# Remodelling an antibody Fv against an S24/S26 peptidase-domain protein

The target was a Peptidase S24/S26A/S26B/S26C domain-containing protein; the sequence used here may be only one domain of it. The binder was an antibody Fv, a paired heavy-chain and light-chain variable domain. All structures and outcomes below were computed by a model, and nothing was measured in the laboratory.

Target sequence: MLDSAASRVARGETVRFRPTGNSMVPLIRSRQLVTVAPVDKATLAVGDVVLARVAGTVYLHKVTAIAGERVQIGNNRGRINGWTSRDRIFGRCVEVDEAPFTNPGAR

Starting binder, heavy chain then light chain: VH: EVQLQQSGPELVKPGASVKMSCKASGYTSDDVYFNWVKQSHGKSLEWIGRIDLENSNTFYNQKFKGKATLTVDKSSRTAHMELRSLTSADSALYFCVRTLKINRGNFKYWGQGTTVTVSS VL: DILLTQSPAILSVSPGERVSFSCRASQSILVYLHWYQQRTNGSPRLVIKYANILQSGIPSRFSGSGSGTDFTLSINSVESEDIADYYCQQGNSLPFTFGGGTKLEIK

In silico complex, binder last:
């Protein structure tokens, strides 16, 4: 659950989980293991994949634009979720495991 | 599994240049950086810089600007590093390291290293 | 540039002993501290990432702790195969930097 992960990262934990869906392909494929760590929000850059709240919903999506304190979030399929504040950025994806979960040997 | 194969050892004279290569295989993504790391005889490790395989954008450690030049050939998934104006201080083991661009500075996939020896 | 100071320079212990390696950063790097093992004639091998996450394939006797500026790598029961140089490395800020290393010897 992205809300649970967001709460844990906001408290300073580094979290690992397998997100679902195809909105971040090819950066993140469904059920790939990702690592999300606390972030110094002043170091955010366009292209970072972040755990962020936009209009009440938590996403694991990319920073598409930055304008001062405001950060625009969108998926990797061209959809923009919207603008949010740096305070609503809980963490940064810092690793994606290249060994896909859907490998038949993993069952 | 990702494998990185570096070119062989180089014995060169002071003032010359050397160009080494690093070829990647066994991976599913080209959204990567090739990083280069120098290991000096005293075992110290220094990050030289990185290059984006997709667009050739570089970031150099300031200490190596003017010394090292990074290039890539996307079609062969090969990174190159050229060291110019060689001195005995450049004698070292040089590693290439591949990272996904989404990863934040942890280095899992290392080449075997290329030894450069600069002899008078 | 972020300076990483490793201590001590050499650890000399008997098999089965617990050892700890220290790495101190000149400024906060949050959890962005990684540990490497390098055996003679080998390439560095990632053992701990993001301060406390054990890399896949590394024995569970290895562990890491710390955040901010003060970090520790521990081996709870040293084995002869652990003879190596150990390096910390920060991934928080460019340029990435390494500590000077700690040599582990077995008595």
């Amino acid at each position: 659950m992205l809300d649970s992960a967001a709460s844990r990262v906001a408290r300073g934990e580094t979290v690992r989980f397998r997100p679902t869906g195809n909105s971040m392909v090819p950066l993140i494929r469904s059920r790939q293991l990702v690592t999300v760590a606390p972030v110094d929000k002043a170091t955010l850059a366009v292209g970072d994949v972040v755990l962020a709240r936009v209009a009440g919903t938590v996403y694991l999506h990319k920073v598409t634009a930055i304008a001062g304190e405001r950060v625009q979030i969108g998926n990797n399929r061209g959809r923009i979720n919207g603008w949010t504040s740096r305070d609503r950025i809980f963490g940064r994806c810092v690793e994606v495991d290249e060994a896909p979960f859907t490998n038949p040997g993993a069952r | 599994e990702v494998q990185l194969q570096q070119s062989g050892p180089e014995l060169v004279k002071p003032g010359a240049s050397v160009k080494m290569s690093c070829k990647a295989s066994g991976y599913t993504s080209d959204d990567v950086y090739f990083n280069w790391v120098k290991q000096s005889h005293g075992k110290s490790l220094e990050w030289i810089g990185r290059i984006d395989l997709e667009n050739s954008n570089t970031f150099y450690n300031q200490k190596f600007k003017g010394k090292a030049t990074l290039t890539v050939d996307k079609s062969s998934r090969t990174a190159h590093m050229e060291l110019r104006s060689l001195t005995s201080a450049d004698s070292a083991l040089y590693f290439c390291v591949r990272t996904l661009k989404i990863n934040r500075g942890n280095f899992k996939y290392w080449g075997q290293g290329t030894t450069v020896t600069v002899s008078s | 540039d972020i300076l990483l100071t490793q201590s001590p320079a050499i650890l000399s212990v008997s098999p089965g002993e617990r050892v700890s390696f220290s790495c101190r950063a000149s400024q906060s790097i949050l959890v962005y501290l990684h540990w490497y093992q390098q055996r003679t004639n080998g390439s560095p091998r990632l053992v701990i990432k993001y301060a406390n996450i054990l890399q896949s394939g590394i024995p569970s006797r290895f562990s890491g702790s710390g955040s901010g500026t003060d970090f520790t790598l521990s081996i709870n029961s040293v084995e002869s195969e652990d003879i190596a140089d150990y390096y910390c490395q920060q991934g928080n800020s460019l340029p990435f930097t390494f500590g000077g290393g700690t040599k582990l010897e077995i008595k």

Residues are numbered sequentially along each chain, not by an antibody scheme.

In the starting model, the heavy-chain CDR-H3 ran along the target strand from Arg92 to Val96. Heavy-chain Ile102 sat among target Ile28, Val49, Cys93 and Val96, a greasy patch. Heavy-chain Asn103 packed against Glu95, and its side chain hydrogen-bonded to the backbone of Val96. Heavy-chain Arg98 formed a salt bridge with target Glu98, beside heavy-chain Leu100. Heavy-chain Arg104 paired backbone to backbone with Val94 but lay close to the like charge of Arg92.

The light chain covered the other side. Tyr32 packed on target Ala37 and Val94 and hydrogen-bonded to Arg92 and to the backbone of Pro38. Tyr50 packed on Val94 and bonded to its backbone, Lys49 formed a salt bridge with Glu95, Leu30 lay on Val39 and Asp40, and Ile53 rested on Thr14 and Arg16.

Each mutant was built on the best design so far, and replaced it only when it was predicted to be better.

## 1. Light-chain Y50D

Against the target, the Y50D mutant was predicted to perform far worse than the best design so far, so the starting design stood. Tyr50, in CDR-L2, had packed on target Val94 and bonded to its backbone. Asp50 gave up both contacts for a salt bridge with Arg92, and the whole pose shifted. Heavy-chain Ile102 lost Cys93, and heavy-chain Asn103 lost its contacts with Glu95 and Val96. A small, charged side chain was probably a poor replacement beside a hydrophobic valine.

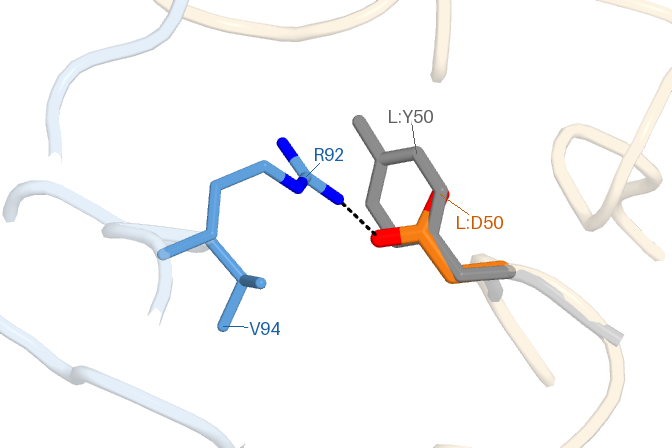
Close-up of light-chain Y50D, with the old side chain gray, the new one orange and target residues Arg92 and Val94 blue; the old binder is laid onto the new pose. These views use one predicted model apiece and draw its polar contacts as dashes; the text follows the consensus of the predictions, so the two can differ.

## 2. Light-chain Y32W

The Y32W mutant was predicted to show far weaker binding than the best design so far, and it was dropped. Tyr32, in CDR-L1, had packed on target Ala37 and Val94 and hydrogen-bonded to Arg92 and the Pro38 backbone. With Trp32 the model could not settle on a reliable arrangement, so no new contacts can be described. The bulkier ring may simply not have fitted.

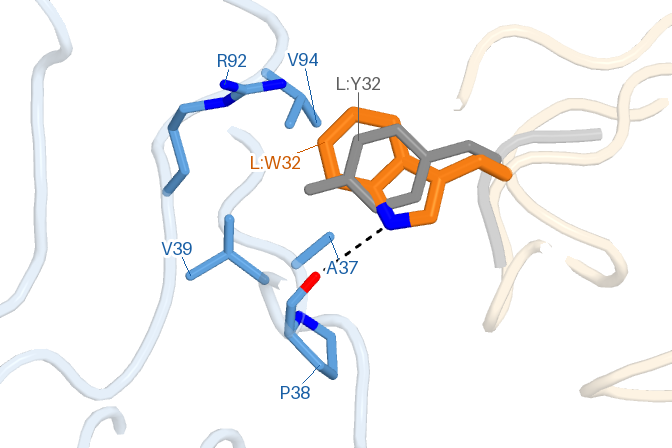
Close-up of light-chain Y32W, with target residues Ala37, Pro38, Val39, Arg92 and Val94.

## 3. Heavy-chain D31W and N103H

If D31W and N103H were introduced into the binder together, binding to the target was expected to weaken, and the starting design was kept. Asp31, in CDR-H1, had only grazed target Leu27, whereas Trp31 packed on Pro26 and Leu27. In CDR-H3, His103 kept the contacts of Asn103, against Glu95 and with the Val96 backbone. The contacts therefore do not explain the loss, and neither change can be singled out for it.

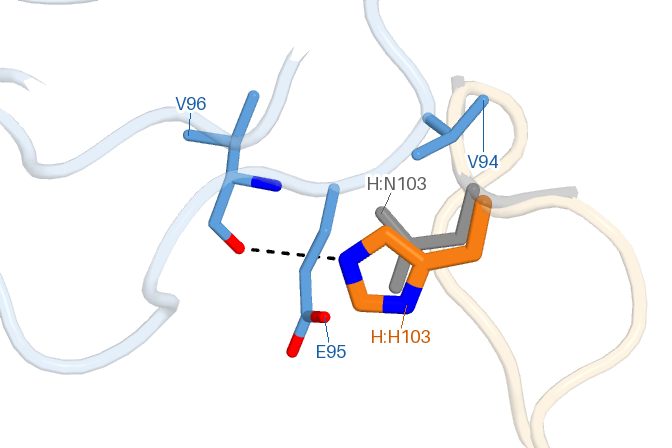
Close-up of heavy-chain N103H, with target residues Val94, Glu95 and Val96.

## 4. Heavy-chain I102Y and light-chain Y32L

Against the target, the mutant combining I102Y and Y32L was predicted to perform far worse than the best design so far, and it was not carried forward. In CDR-H3, Ile102 had packed on target Ile28, Val49, Cys93 and Val96; Tyr102 packed only on Leu27. In CDR-L1, Leu32 kept just a light touch on Ala37 and Val94 and lost both hydrogen bonds of Tyr32. Heavy-chain Tyr27 gained packing on target Phe101. A larger, more polar residue probably suited the Ile102 patch badly, but the two changes were not separated.

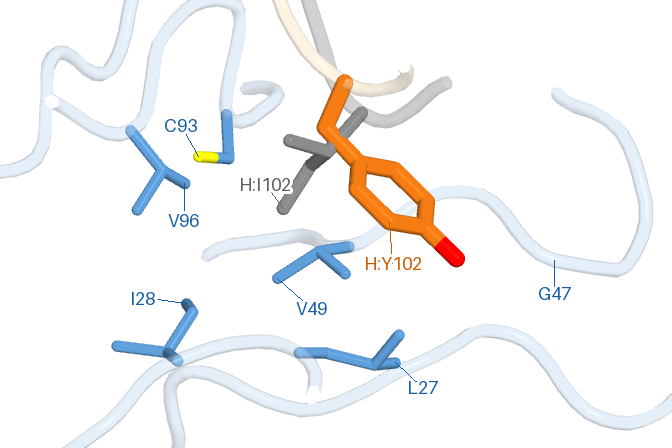
Close-up of heavy-chain I102Y, with target residues Leu27, Ile28, Gly47, Val49, Cys93 and Val96.

## 5. Light-chain I53L

The I53L mutant was predicted to show binding on par with the best design so far, which stayed in place. Ile53, in CDR-L2, had packed on target Thr14 and Arg16; Leu53 kept Arg16 but not Thr14. The two side chains are of similar size and equally hydrophobic, which probably explains the small effect.

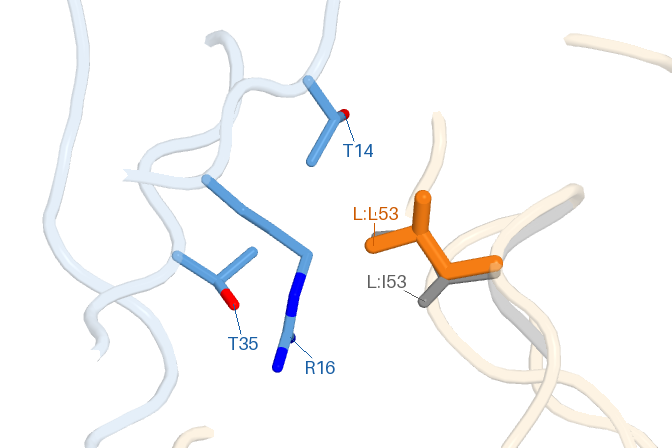
Close-up of light-chain I53L, with target residues Thr14, Arg16 and Thr35.

## 6. Heavy-chain L100R and light-chain Y32H

If L100R and Y32H were introduced into the binder together, binding to the target was expected to improve, and this mutant became the best design so far. In CDR-H3, Leu100 had packed on target Val96 and Glu98; Arg100 formed a salt bridge with Glu98 instead, a natural match of opposite charges. In CDR-L1, His32 kept only the side-chain bond to the Pro38 backbone.

Elsewhere, heavy-chain Arg104 gained a salt bridge with Asp48 but lost its contacts with Val94, the backbone of heavy-chain Ile102 bonded to Arg92, and light-chain Leu30 packed on Pro38. Heavy-chain Asn103 lost its bond to the Val96 backbone. The pair was tested as one, so neither change can claim the gain alone.

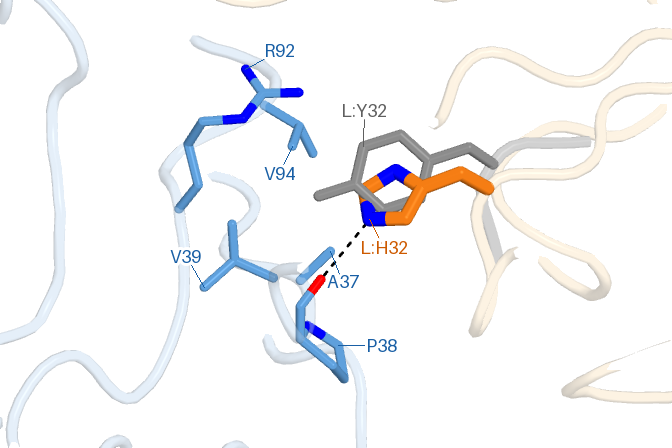
Close-up of light-chain Y32H, with target residues Ala37, Pro38, Val39, Arg92 and Val94.

## 7. Heavy-chain T28I

Against the target, the T28I mutant was predicted to perform on par with the best design so far, which kept its place. Neither Thr28 nor Ile28, in CDR-H1, held a steady contact with the target. The side chain of heavy-chain Arg104 gained a hydrogen bond to the Thr43 backbone, without a visible benefit. A residue this detached from the target probably had little to give or lose.

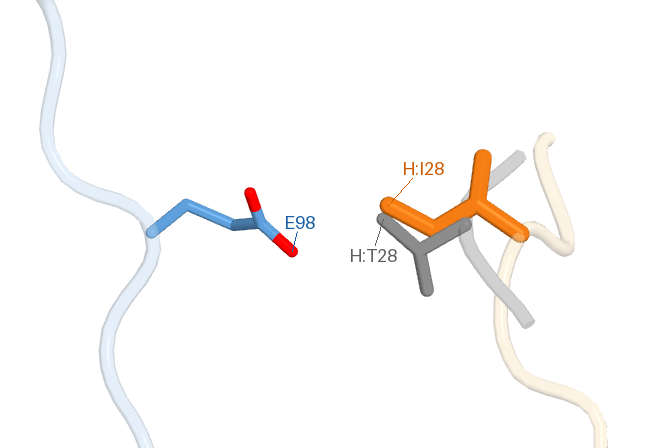
Close-up of heavy-chain T28I, with target residue Glu98.

## 8. Light-chain I53N and S93L

The mutant carrying I53N and S93L was predicted to show weaker binding than the best design so far, and it was dropped. In this background Ile53 only skimmed target Thr14, Arg16 and Thr35, and Asn53 kept just a slight touch on Thr14. In CDR-L3, position 93 grazed Thr43 before and after. Trading a hydrophobic side chain for a polar one at position 53 may have hurt, but such faint contacts explain little, and the pair was not split.

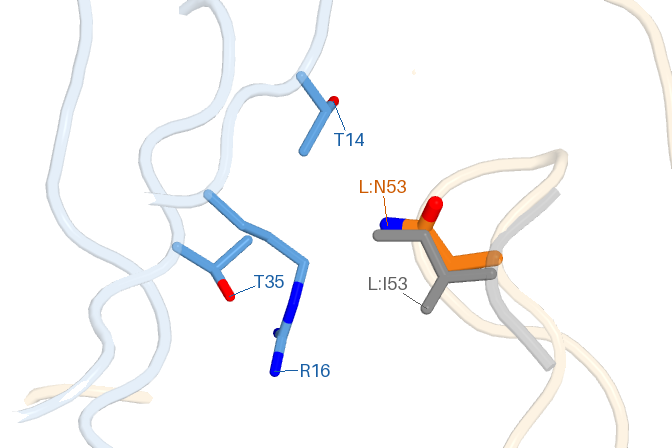
Close-up of light-chain I53N, with target residues Thr14, Arg16 and Thr35.

## 9. Light-chain H32Y

If H32Y was introduced into the binder, binding to the target was expected to stay about the same, so His32 remained. This change restored the original tyrosine while keeping heavy-chain Arg100. Tyr32 regained packing on target Ala37 and Val94 and kept the Pro38 backbone bond. Heavy-chain Arg104 packed on Arg92 and Val94 again, and light-chain Ile53 on Arg16. Against that, heavy-chain Arg100 lost its salt bridge with Glu98, heavy-chain Ile102 its backbone bond to Arg92, and light-chain Asn92 its bond to Asp40. Gains and losses probably offset each other.

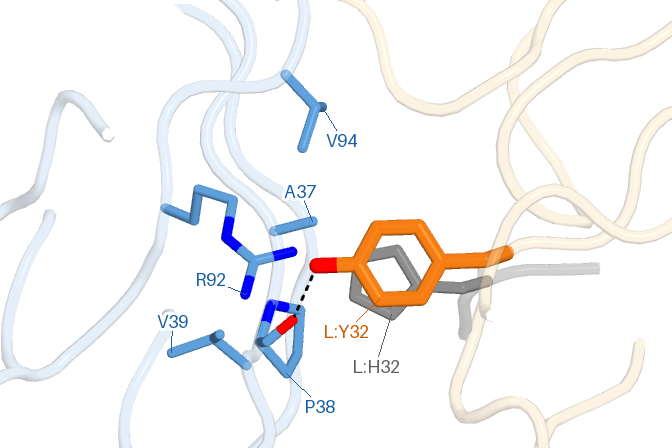
Close-up of light-chain H32Y, with target residues Ala37, Pro38, Val39, Arg92 and Val94.

## 10. Light-chain N92D

Against the target, the N92D mutant was predicted to perform worse than the best design so far, and it was set aside. Asn92, in CDR-L3, had hydrogen-bonded to target Asp40; Asp92 held no steady contact. Heavy-chain Arg104 regained its contacts with Arg92 and Val94, while heavy-chain Arg100 lost its salt bridge with Glu98. Two negative charges facing each other probably cost the Asp40 contact.

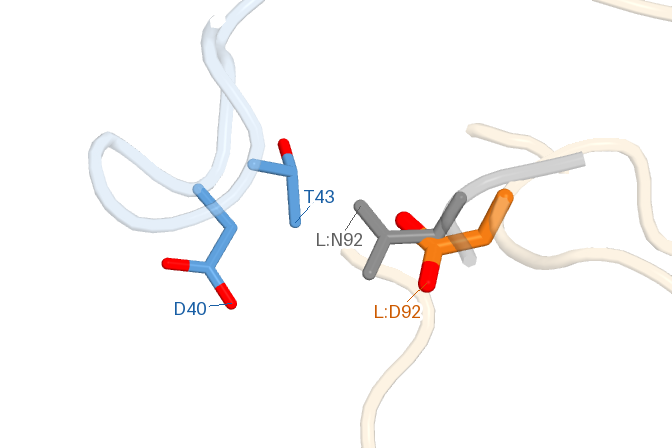
Close-up of light-chain N92D, with target residues Asp40 and Thr43.

## 11. Light-chain Y50R

The Y50R mutant was predicted to show weaker binding than the best design so far, and Tyr50 was retained. Arg50 still packed on target Val94 and added a salt bridge with Glu95, but lost the bond to the Val94 backbone. Heavy-chain Ile102 also lost its packing on Val96, while heavy-chain Arg104 packed on Arg92 and bonded to the Thr43 backbone. As with Asp50, a new salt bridge did not make up for placing a charge here, perhaps because the neighbouring valine is hydrophobic.

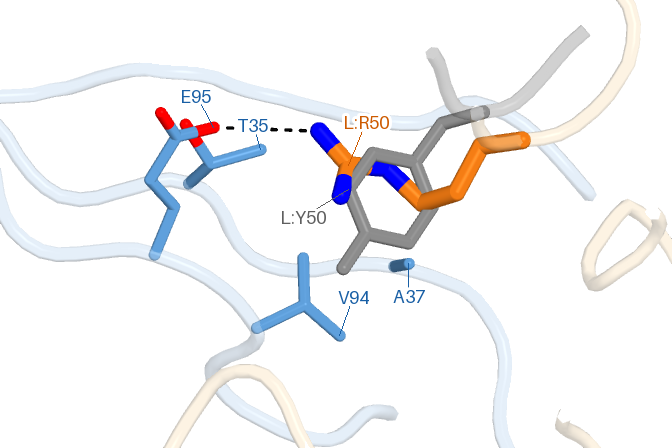
Close-up of light-chain Y50R, with target residues Thr35, Ala37, Val94 and Glu95.

## 12. Heavy-chain R100K and N106D

If R100K and N106D were introduced into the binder together, binding to the target was expected to stay about the same, and the best design so far was unchanged. Both positions are in CDR-H3. Lys100 kept the positive charge but lost the salt bridge with target Glu98, and Asp106 lost the faint touch of Asn106 on Val94. Light-chain Tyr50 lost its bond to the Val94 backbone, but heavy-chain Asn103 made one there, and heavy-chain Arg104 bonded to the Thr43 backbone. These new bonds may have compensated.

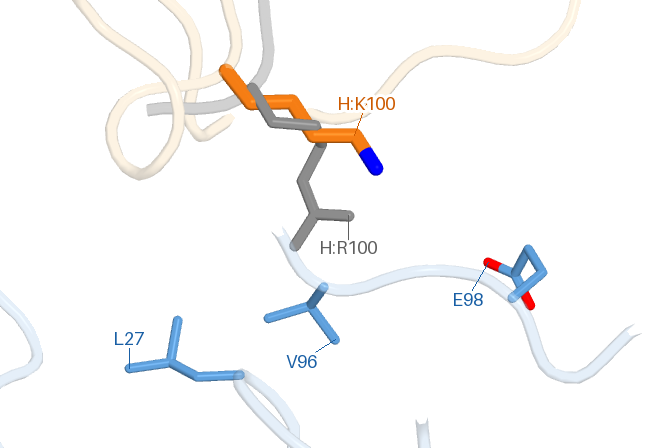
Close-up of heavy-chain R100K, with target residues Leu27, Val96 and Glu98.

## 13. Heavy-chain G105F

Against the target, the G105F mutant was predicted to perform better than the best design so far, and took its place, with Arg100 and His32 retained. Gly105, in CDR-H3, had no steady target contact, whereas Phe105 packed on Arg92 and Val94. Heavy-chain Asn103 recovered its bond to the Val96 backbone, and heavy-chain Ile102 lost its backbone bond to Arg92. The gain probably came from putting a large aromatic surface where glycine had offered no side chain.

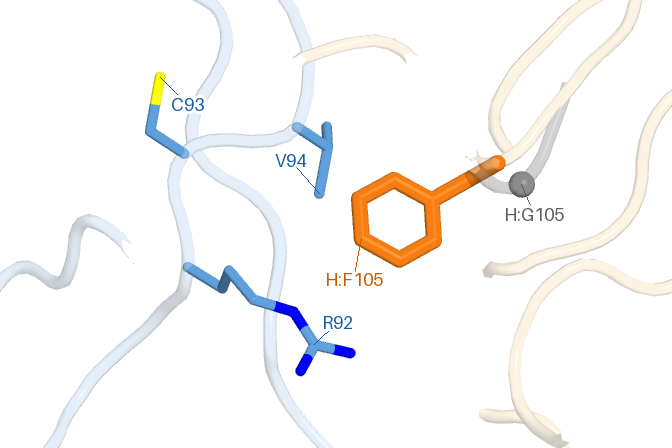
Close-up of heavy-chain G105F, with target residues Arg92, Cys93 and Val94.

## 14. Heavy-chain T28D

The T28D mutant was predicted to show binding on par with the best design so far, which was kept. Like Thr28, Asp28 had no steady contact with the target. Even a new negative charge seems to matter little at this distance.

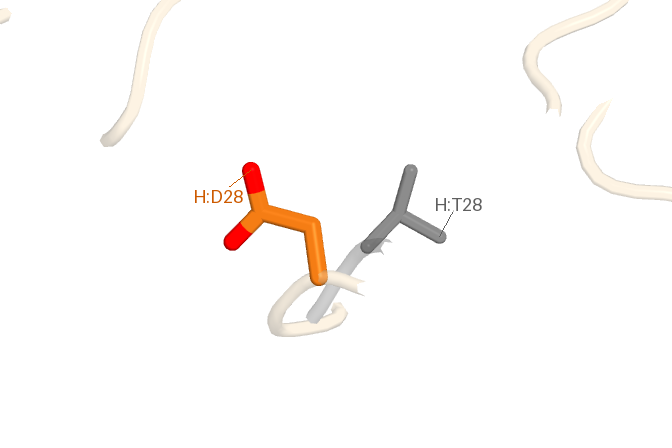
Close-up of heavy-chain T28D, where no target residue is close enough to be drawn.

## 15. Heavy-chain R104L and light-chain S93N

If R104L and S93N were introduced into the binder together, binding to the target was expected to weaken, and the mutant was dropped. In CDR-H3, Arg104 had formed a salt bridge with target Asp48 despite lying near the like charge of Arg92; Leu104 held no steady contact. In CDR-L3, Asn93 grazed Thr43 much as Ser93 had. Losing the charge opposite Asp48 is the likelier cause, though the pair was not separated.

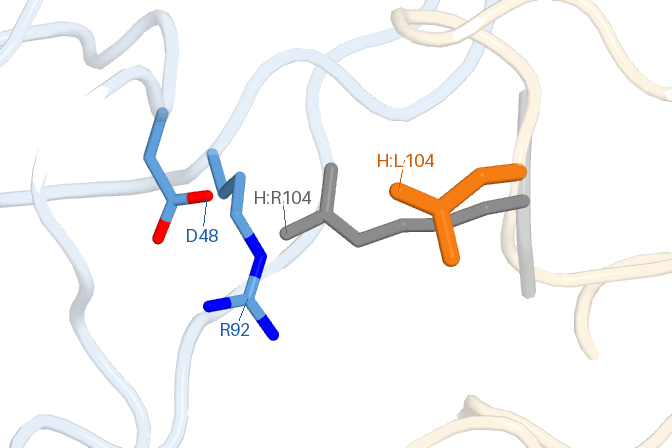
Close-up of heavy-chain R104L, with target residues Asp48 and Arg92.

## 16. Heavy-chain I102T and F105L

Against the target, the mutant with I102T and F105L was predicted to perform worse than the best design so far, which stood. Thr102 kept its packing on target Val96 and gained a backbone-to-backbone bond with Glu95, but lost Val49 and Cys93. Leu105 kept Val94 and lost Arg92. Heavy-chain Asn106 and light-chain Tyr50 both gained contacts with Glu95. The loss of hydrophobic surface at both positions probably outweighed these gains, and the share of each is unknown.

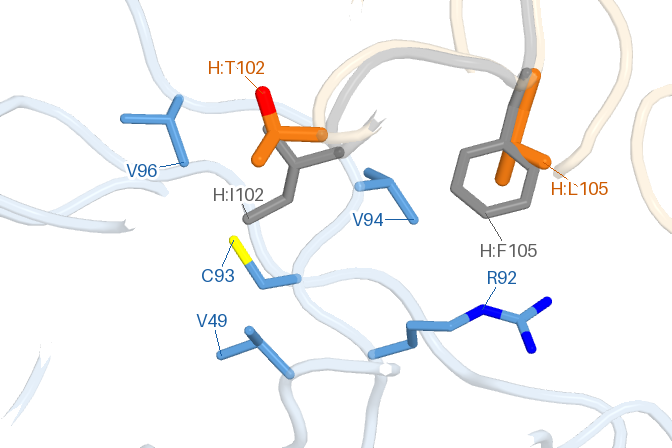
Close-up of heavy-chain I102T and F105L, with target residues Val49, Arg92, Cys93, Val94 and Val96.

## 17. Heavy-chain F105Y and light-chain Y50I

The mutant with F105Y and Y50I was predicted to show binding on par with the best design so far, and neither change was adopted. Tyr105 packed on target Arg92 and Val94 just as Phe105 had. Ile50 lost the bond to the Val94 backbone but packed on Thr35 and Val94. Heavy-chain Ile102 added Leu27 and Ile28, and heavy-chain Asn106 bonded to Glu95. Both replacements were uncharged and kept the packing on Val94, which may be why the pair was tolerated.

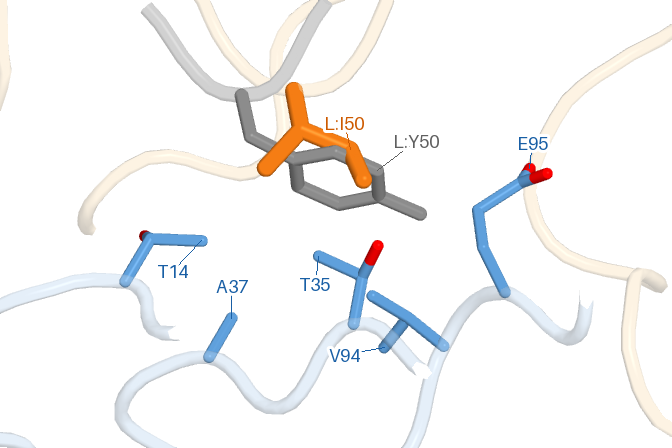
Close-up of light-chain Y50I, with target residues Thr14, Thr35, Ala37, Val94 and Glu95.

## 18. Heavy-chain R100L and N103S

If R100L and N103S were introduced into the binder together, binding to the target was expected to stay about the same, and the best design so far was retained. Leu100 still packed on target Glu98 but could not form a salt bridge; heavy-chain Arg98 formed one instead. Ser103 only skimmed Val94, Glu95 and Val96, losing the firmer contacts of Asn103. Light-chain Ile53 gained Thr14, while light-chain Tyr50 lost its Val94 backbone bond. The substitute salt bridge from Arg98 may have cushioned the losses.

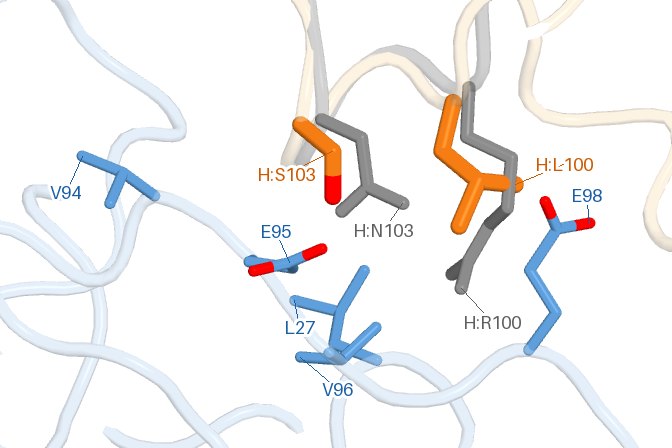
Close-up of heavy-chain N103S and R100L, with target residues Leu27, Val94, Glu95, Val96 and Glu98.

## The overall best design

The best design overall was the G105F mutant, which carried heavy-chain L100R and G105F and light-chain Y32H. It was predicted to bind far better than the starting design, with a confidently modelled interface.

Final binder, heavy chain then light chain: VH: EVQLQQSGPELVKPGASVKMSCKASGYTSDDVYFNWVKQSHGKSLEWIGRIDLENSNTFYNQKFKGKATLTVDKSSRTAHMELRSLTSADSALYFCVRTRKINRFNFKYWGQGTTVTVSS VL: DILLTQSPAILSVSPGERVSFSCRASQSILVHLHWYQQRTNGSPRLVIKYANILQSGIPSRFSGSGSGTDFTLSINSVESEDIADYYCQQGNSLPFTFGGGTKLEIK

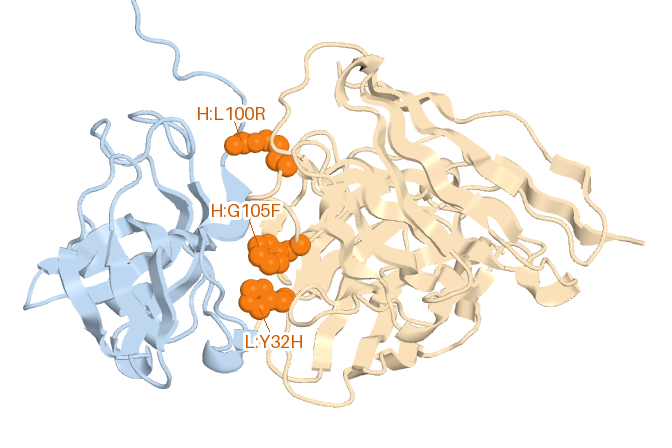
The whole final complex, with the target pale blue, the binder pale orange and the side chains that differ from the start shown as orange spheres.

## What this target wants from a binder

The predictions favor a CDR-H3 that lies along the target strand from Arg92 to Val96. Heavy-chain position 105 gave the clearest lesson: a large aromatic residue there, packed on Arg92 and Val94, was favored over glycine. Tyrosine seemed to serve as well as phenylalanine, although it was tried only alongside another change. At heavy-chain position 102, the predictions favor keeping isoleucine against Val49, Cys93 and Val96; tyrosine and threonine both appeared in mutants predicted to perform worse, each with a second change. Heavy-chain Arg104, opposite Asp48, also looks worth keeping, with the same reservation.

On the light chain, position 50 favors an uncharged side chain that packs on Val94. Aspartate and arginine were both predicted to weaken binding when tried alone, despite forming new salt bridges. Position 92 favors asparagine over aspartate, which would face the negative charge of Asp40. Position 32 accepted histidine or tyrosine about equally once heavy-chain Arg100 was present, but tryptophan was strongly disfavored in the starting design. Position 53 tolerated a swap between isoleucine and leucine.

Heavy-chain position 100 remains open. Arginine arrived in an improved pair, yet later pairs with lysine or leucine there were predicted to hold level, so its salt bridge with Glu98 may not be essential. Heavy-chain position 28 lies too far from the target to offer much. Above all, the predictions advise against judging a change by one new salt bridge: what it displaces, and whether a charge suits its surroundings, seemed to matter more.